# Redesigning a minibinder for a Glaesserella parasuis protein

The target was an HTH lacI-type domain-containing protein from Glaesserella parasuis.

Target sequence: MLNGKSGVSLDKIEKVQRAIEKLVYQRNMQAAQLKRGVSNKIAIILPNIIDVKYSSLYENLNANFQQDNFIFELYLTYNQEEKEQEIIKRIKEENYLFVIVDSCLTTAKEYGNVLDKCLFIEKF

Starting binder: DESEEEAEERLRMRARLAFLFALFEFKVQRFLDAEERGDPEAEELLEELEKLAREIEELFEEMKRQ

This is the structural model for those sequences.
């Protein structure tokens, strides 16, 4: 298992982390410019924000988008499919640039015509 | 001058890059926790992190060509 290979695993992780740090540094050199008629709203759909994994993810998203003038709108499903289905209806009526989602559905088909705007955290 | 469609695509790529960075940081923490516990999930997370790093590099290079 990876624990028995911690030296190799840590080396790979460190290399990837350094690549990310370089890209973050380069990204900060030029912030995104918003244009009229283009949405800057991002929908974020999570089960909850009490669980530290979701609250940590939300903070990481916020920090990484901070320089680009995006507006986050958070929706909470509490792992209820009916709740997520209601949120999907709302998202289809609004003009979001992106939809970041940890879905509790078994298929992404309900997203329909907004599917190409969706970034799924764990599945699909 | 950049069209609305071109501006939207550029903005989508920047947003996707920021998402991939956030997801990478999130999975690094999960990997470290799994490694500490000896959880076999650590191997899957490492593979996902390597794929994410490649996606990030590819997207960044594509953005430089804009």
């Amino acid at each position: 298992m990876l624990n028995g290979k911690s030296g190799v695993s840590l080396d790979k992780i460190e290399k990837v982390q350094r690549a990310i740090e370089k890209l973050v540094y380069q990204r900060n050199m030029q912030a995104a410019q918003l244009k009229r008629g283009v949405s800057n709203k991002i929908a974020i759909i999570l089960p909850n924000i009490i669980d530290v994994k979701y609250s940590s993810l939300y903070e990481n998203l916020n920090a990484n988008f901070q320089q680009d003038n995006f507006i986050f709108e958070l929706y909470l499903t509490y792992n209820q499919e009916e709740k997520e289905q209601e949120i999907i209806k709302r998202i289809k009526e609004e003009n979001y640039l992106f939809v970041i989602v940890d879905s509790c559905l078994t298929t992404a088909k309900e997203y329909g015509n907004v599917l190409d705007k969706c970034l799924f955290i764990e599945k699909f | 001058d950049e069209s609305e469609e071109e501006a939207e695509e550029r903005l989508r790529m920047r947003a996707r890059l920021a998402f991939l960075f956030a997801l990478f940081e999130f999975k690094v923490q999960r990997f470290l926790d799994a490694e500490e516990r000896g959880d076999p999930e650590a191997e899957e997370l490492l593979e996902e992190l390597e794929k994410l790093a490649r996606e990030i590099e590819e997207l960044f290079e594509e953005m430089k060509r804009q």

All structures and shifts in binding described here were computed, and none was checked by experiment.

## V28F

Binder V28, on the first helix, only grazed target Q17. V28F was predicted to be a wash. The new ring reached target V16, but binder A53 lost its contact with that residue, and binder L46 left target S9. The gain and losses may have cancelled, and the starting design remained the current lead.

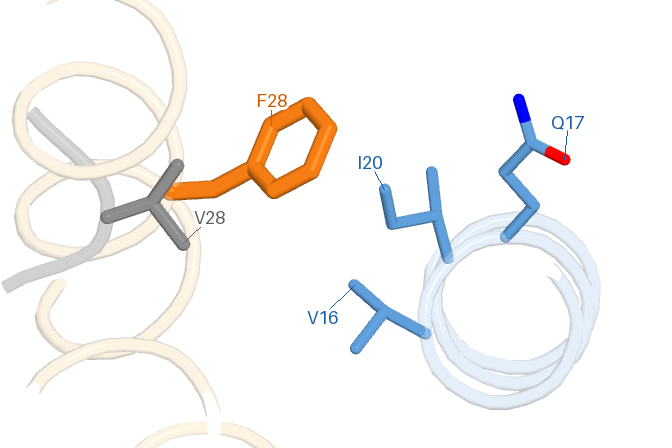
V28F beside target V16, Q17 and I20, with the old side chain gray, the new one orange and target residues blue. These views use one predicted model apiece and draw its polar contacts as dashes; a bond that most other predictions lack is treated as absent in the text.

## S3F/L46K

Binder S3, in a loop, had no steady partner, while L46, on the second helix, rested against target S9. Relative to the current lead, S3F/L46K was predicted to be detrimental to binding. The mutant could not be placed reliably on the target, leaving the cause open.

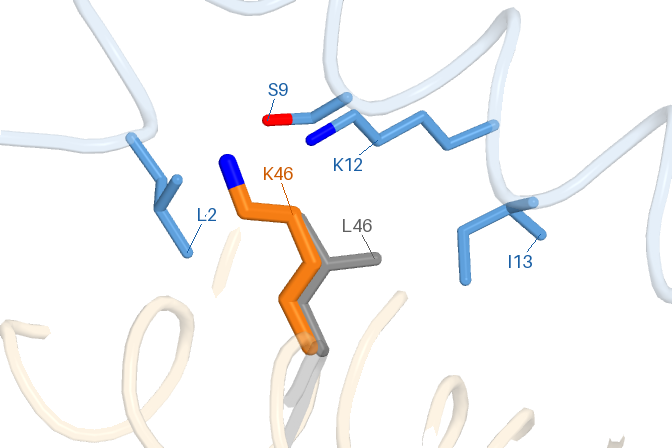
L46K laid onto the earlier design's pose, near target L2, S9, K12 and I13.

## E8F/V28Q

Binder E8 lay against target V38, and binder V28 brushed target Q17. Set against the current lead, the E8F/V28Q mutant was modelled as an equivalent binder. F8 kept V38 and added target L97, while Q28 still only skimmed Q17. Binder R12 and R16 lost contact with target L97 and F98, respectively, perhaps offsetting the gain.

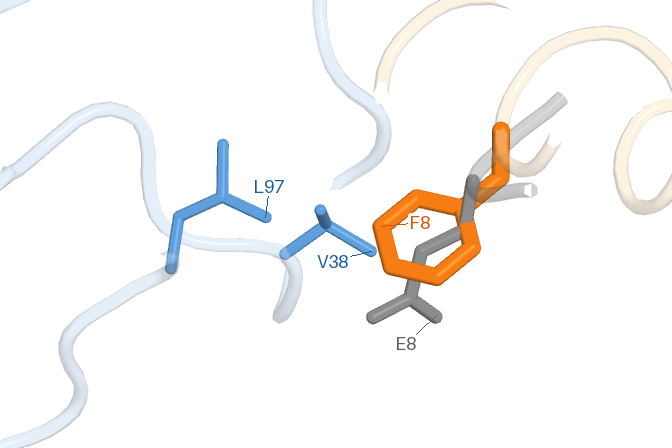
E8F near target V38 and L97, with the old binder laid onto the new pose.

## F21I/E25Q

Midway along the first helix, binder F21 touched target I20, R27 and N64, and binder E25 hydrogen-bonded to that same N64. The F21I/E25Q mutant was a better predicted binder than the current lead and replaced it.

I21 kept target I20 and N64, and Q25 kept the hydrogen bond. Isoleucine may fit more easily than a ring, or a neutral amide may be cheaper to bury than a charge. Neither change was tried alone.

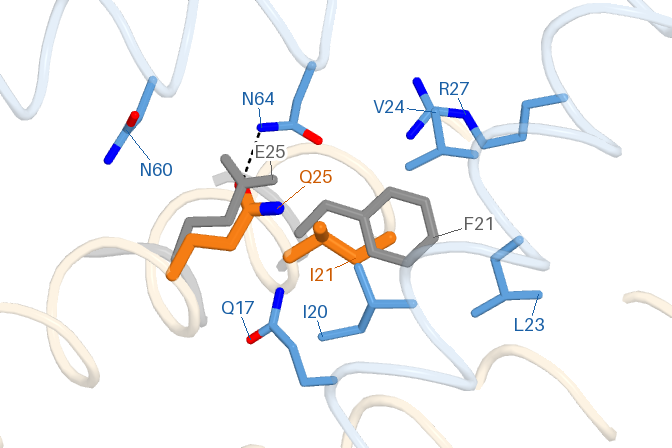
F21I/E25Q among target I20, R27, N60 and N64.

## I21A

The binder's new I21 sat against target I20 and N64. I21A was predicted to be a large setback. No dependable pose emerged, but alanine removes most of the side chain, suggesting that this position needed hydrophobic bulk.

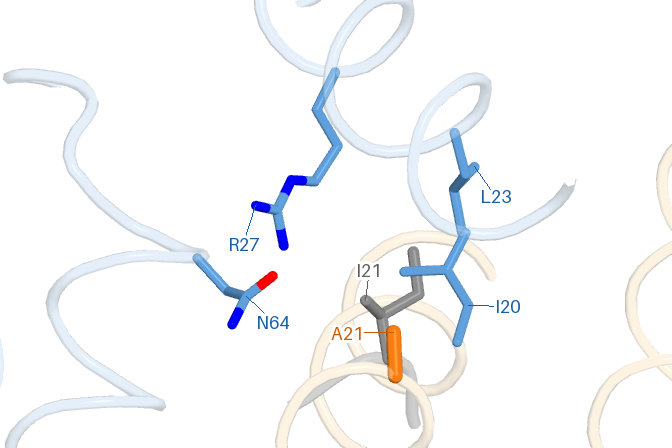
I21A beside target I20, L23, R27 and N64.

## E2A

Binder E2, in the N-terminal loop, hydrogen-bonded through its backbone to target K35. E2A was computed to harm binding relative to the current lead, and its placement was uncertain. Alanine has the same backbone, so that bond did not explain the result, though lost attraction to the positive lysine might.

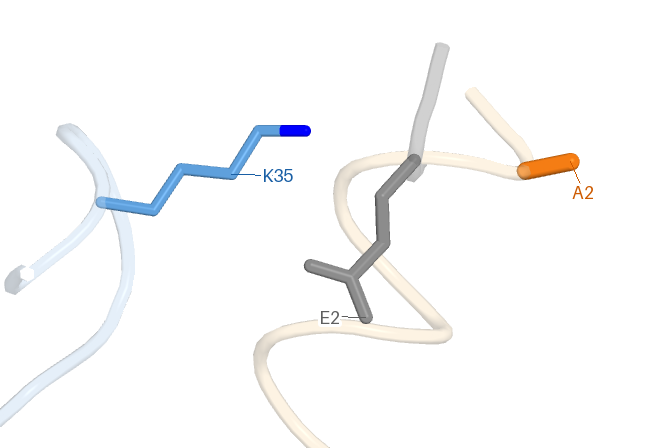
E2A laid onto the earlier design's pose, next to target K35.

## E2R/I21V

This mutant altered binder E2, the partner of target K35, and binder I21, which met target I20 and N64. Against the current lead, E2R/I21V was a weaker predicted binder, with no trustworthy pose. Reversing a charge near lysine and shortening a hydrophobic side chain could each have hurt, in keeping with the alanine mutants.

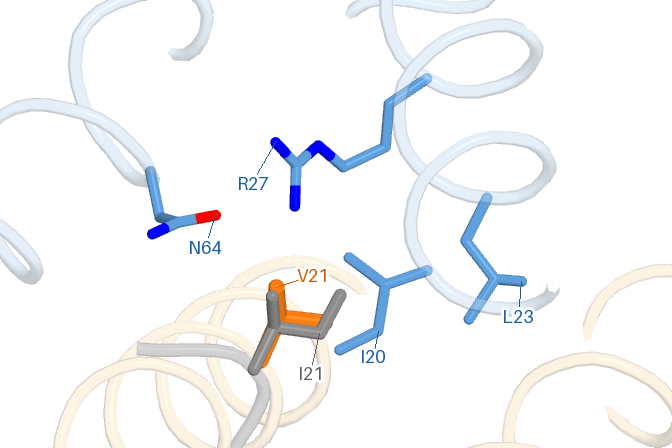
I21V beside target I20, L23, R27 and N64.

## A15Q/E50D

Binder A15 nestled against target F70 and F98, while binder E50 had no consistent contact in the current lead. The A15Q/E50D mutant was modelled as a far worse binder. Its position was unresolved, but a longer, polar glutamine would plausibly fit poorly among those aromatic rings. A cost from E50D could not be excluded.

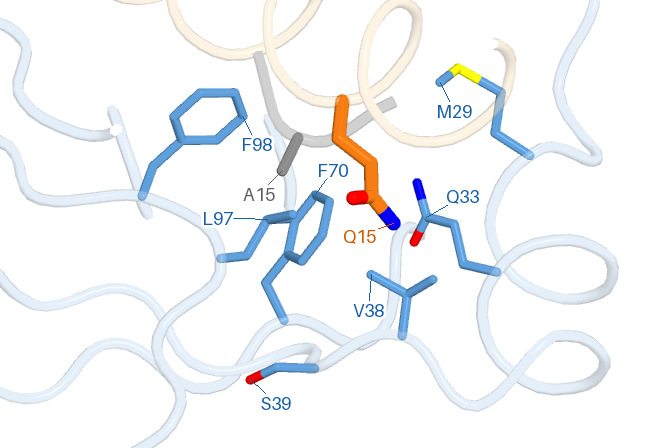
A15Q near target F70, L97 and F98.

## A22S/V28H

Binder A22 touched target N60, L61 and N64, and binder V28 lightly met target I13 and Q17. A22S/V28H was predicted to be an improvement and became the current lead.

S22 stayed against target N60 and L61 while hydrogen-bonding to the N60 backbone and to N64. H28 remained peripheral. A small hydroxyl satisfying nearby polar groups seemed the likelier explanation, although no mutant isolated it.

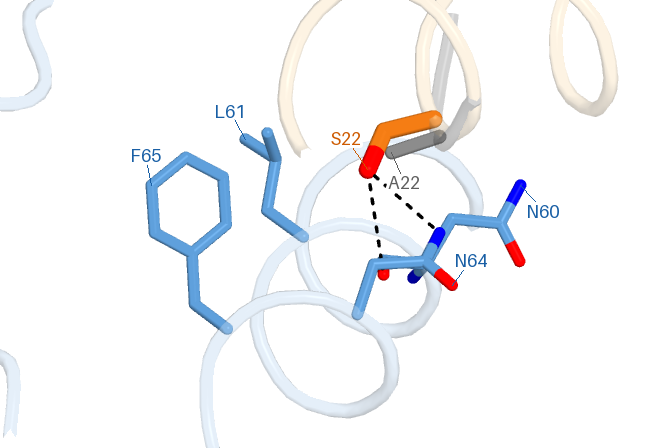
A22S among target N60, L61, N64 and F65.

## A7E/E36A

Binder A7 leaned on target K35, whereas binder E36 had no regular partner. Relative to the current lead, A7E/E36A was expected to be detrimental to binding.

E7 touched target L34, K35 and V38 and bonded to the K35 backbone, while A36 stayed uninvolved. Elsewhere, binder R14 lost its bond to the backbone of target Q30, and binder R12 approached the similarly charged target K117. Those costs may have outweighed the new contacts.

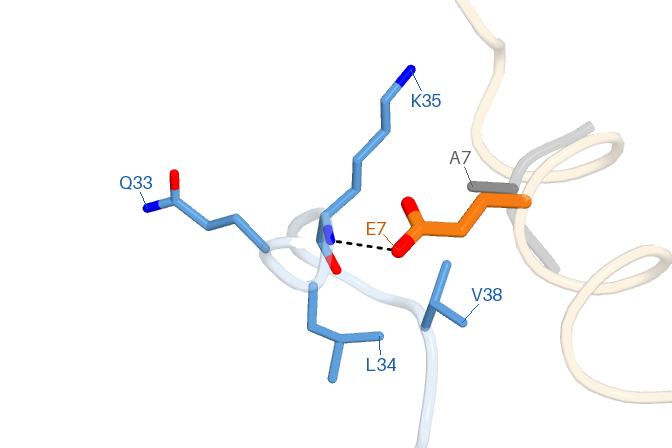
A7E alongside target Q33, L34, K35 and V38.

## Q25A/K27P

Binder Q25 hydrogen-bonded to target N64, and binder K27 formed a salt bridge with target E122. Q25A/K27P was predicted to be a major setback. Both interactions vanished and the pose shifted, with A25 just reaching target N60. Proline, which cannot donate a backbone hydrogen bond, may also have distorted the first helix.

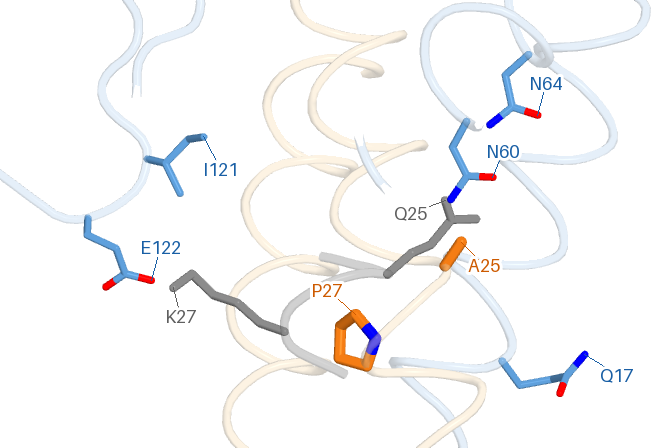
Q25A/K27P near target N60, N64 and E122.

## F19T/L23I/F26L/E35V

Binder F19 contacted target F65, I100 and L119, and binder L23 grazed target I121. Further along, binder F26 met target K53 and L57, while binder E35 touched target M1 and bonded to the backbone of target L2. The F19T/L23I/F26L/E35V mutant was a better predicted binder than the current lead, and all four changes were kept.

T19 lay against target L61, I100 and L119, and I23 brushed target L57, L119 and I121. L26 met target S56, L57 and N60, and V35 rested on target L2. Smaller side chains may have let the helix settle better, since binder R10 also gained a bond to the backbone of target Q33. No single change could be credited.

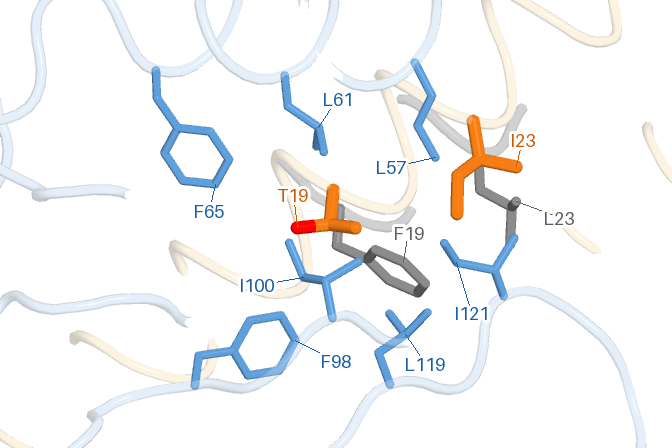
F19T/L23I facing target L57, L61, I100, L119 and I121.

## L17N/F31Y

Binder L17 skimmed target R27, and binder F31 pressed against target V8 and I13. L17N/F31Y was computed to be a setback. N17 had no steady contact, and Y31 moved to target L2 and L10. The added hydroxyl may have disfavored the ring's old hydrophobic site, and asparagine generally suits helices less well than leucine.

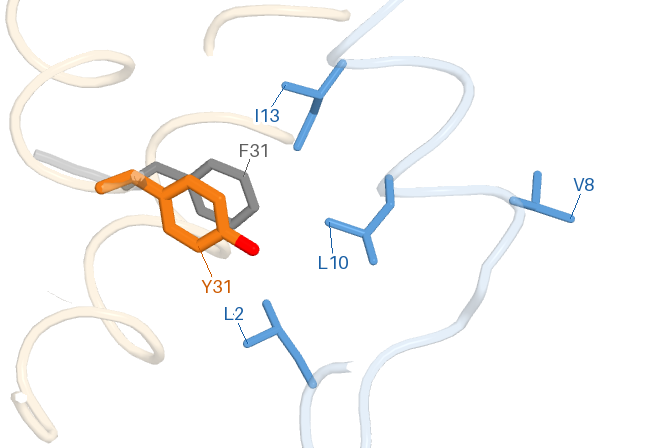
F31Y among target L2, V8, L10 and I13.

## E8L/I21L/E43D/A53P

On the binder's first helix, E8 touched target V38, and I21 touched target I20 and V24. On its second, E43 grazed target V8, and A53 met target V16. Relative to the current lead, E8L/I21L/E43D/A53P was predicted to be highly detrimental to binding.

L8 moved to target L97, L21 to target L23, V24 and R27, and P53 to target A19, while D43 stayed marginal. Binder E2 and R10 lost their hydrogen bonds to the target. Proline within a helix was a plausible culprit, but the other changes may have contributed.

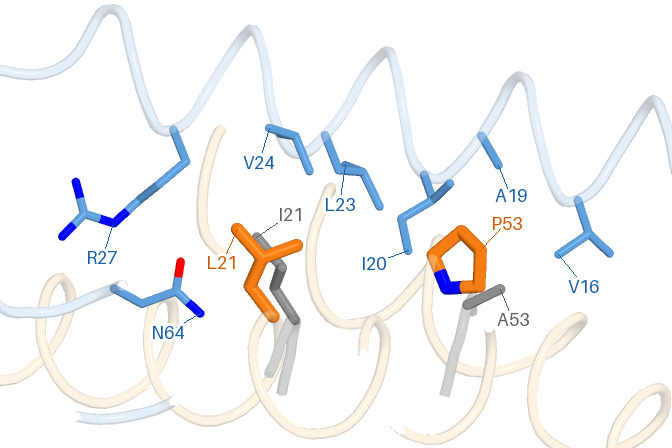
I21L/A53P near target V16, A19, I20, L23, V24 and R27.

## A18Y

Binder A18 sat against target F65. Set against the current lead, the A18Y mutant was a stronger predicted binder and took its place.

Y18 kept F65, reached target R27, N64 and D68, and hydrogen-bonded to D68. The ring apparently filled available space while bringing its hydroxyl to an acceptor. This lone change prevailed even though binder L26 lost contact with target S56 and L57.

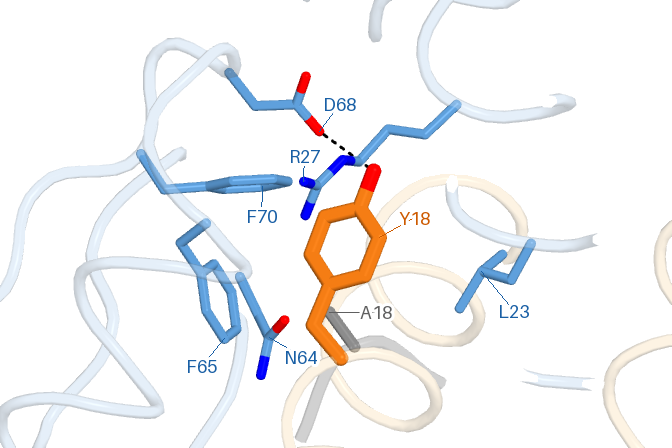
A18Y among target R27, N64, F65 and D68.

## F24L/F60Q

Binder F24 covered target V16 and I20, and binder F60 touched target L23 and Q26. The F24L/F60Q mutant was modelled as about as good a binder as the current lead and was not kept. L24 retained I20, while Q60 made only glancing contacts. New packing elsewhere, including binder H28 against target I20, may have compensated.

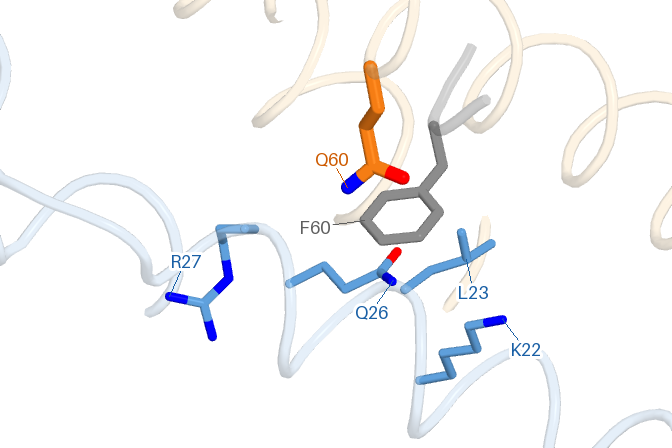
F60Q beside target K22, L23, Q26 and R27.

## R12Y/S22K

Binder R12 bonded to the backbone of target L97 and touched target F98 and K117. Binder S22 lay against target L61 and bonded to target N60 and N64. R12Y/S22K was predicted to be a severe setback, and no reliable pose was found. Any relief from repulsion near K117 was perhaps outweighed by losing arginine's bond or crowding lysine into serine's small site.

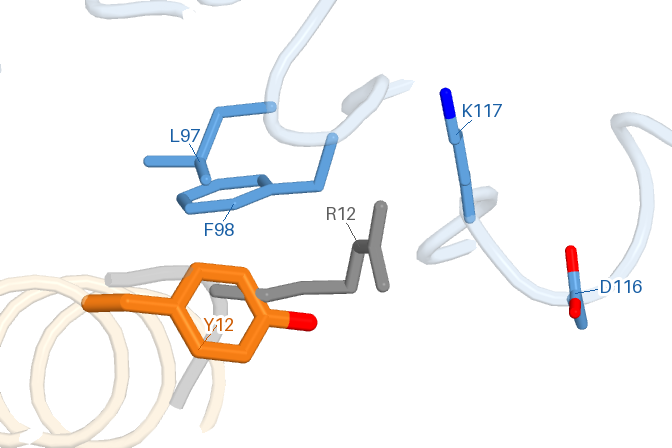
R12Y near target L97, F98, D116 and K117.

## A15W/R16Y

Binder A15 touched target F65 and F98, and binder R16 also met F98. Relative to the current lead, A15W/R16Y was predicted to be very damaging to binding.

W15 reached target I42, F65, F70, F72 and F98, and Y16 met target F98 and L119. However, binder E4 lost target V38, binder R10 lost its bond to target Q33, and binder Y18 lost target N64. The bulky rings may have gained their contacts by disturbing the surrounding fit.

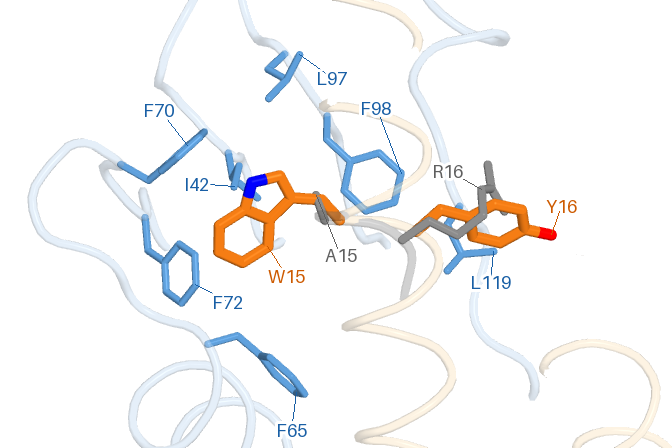
A15W/R16Y among target I42, F65, F70, F72, F98 and L119.

## The final design

The best design was the A18Y mutant, which also carried F21I/E25Q, A22S/V28H and F19T/L23I/F26L/E35V. It was predicted to bind far better than the starting design, with a confidently modelled interface.

Final binder: DESEEEAEERLRMRARLYTLISIFQLKHQRFLDAVERGDPEAEELLEELEKLAREIEELFEEMKRQ

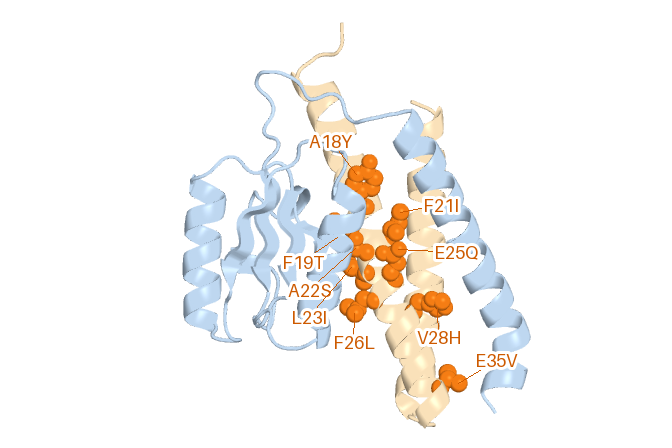
The whole final complex, with the target pale blue, the binder pale orange and side chains that differ from the start as orange spheres.

## What this target wants from a binder

The predictions favored an interface carried by the binder's first helix, with side chains sized to each site. Binder position 18 benefited from tyrosine, which packed against target F65 and bonded to target D68. Nearby position 15 did best as alanine against the target's aromatic patch, since mutants carrying glutamine or tryptophan there fared far worse. Position 21 favored isoleucine against target I20: alanine was much poorer, and combinations containing valine or leucine also lost.

Around target N60 and N64, the favored designs offered neutral hydrogen-bonding groups, a small serine at binder position 22 and glutamine at 25. Binder T19, I23, L26 and V35 were favored as a group. Toward the N-terminus, the best design kept glutamate at position 2 near target K35, hydrophobic L11 against target L34, F70 and L97, and arginines at 10, 12 and 14 bonding to the target's backbone. Binder position 28 tolerated varied side chains.

The predictions argued against replacing binder E2 or trimming I21 and, on evidence from combined changes, against prolines within the helices or bulky residues at 15 and 22. They also gave little reason to chase new contacts at the expense of established hydrogen bonds.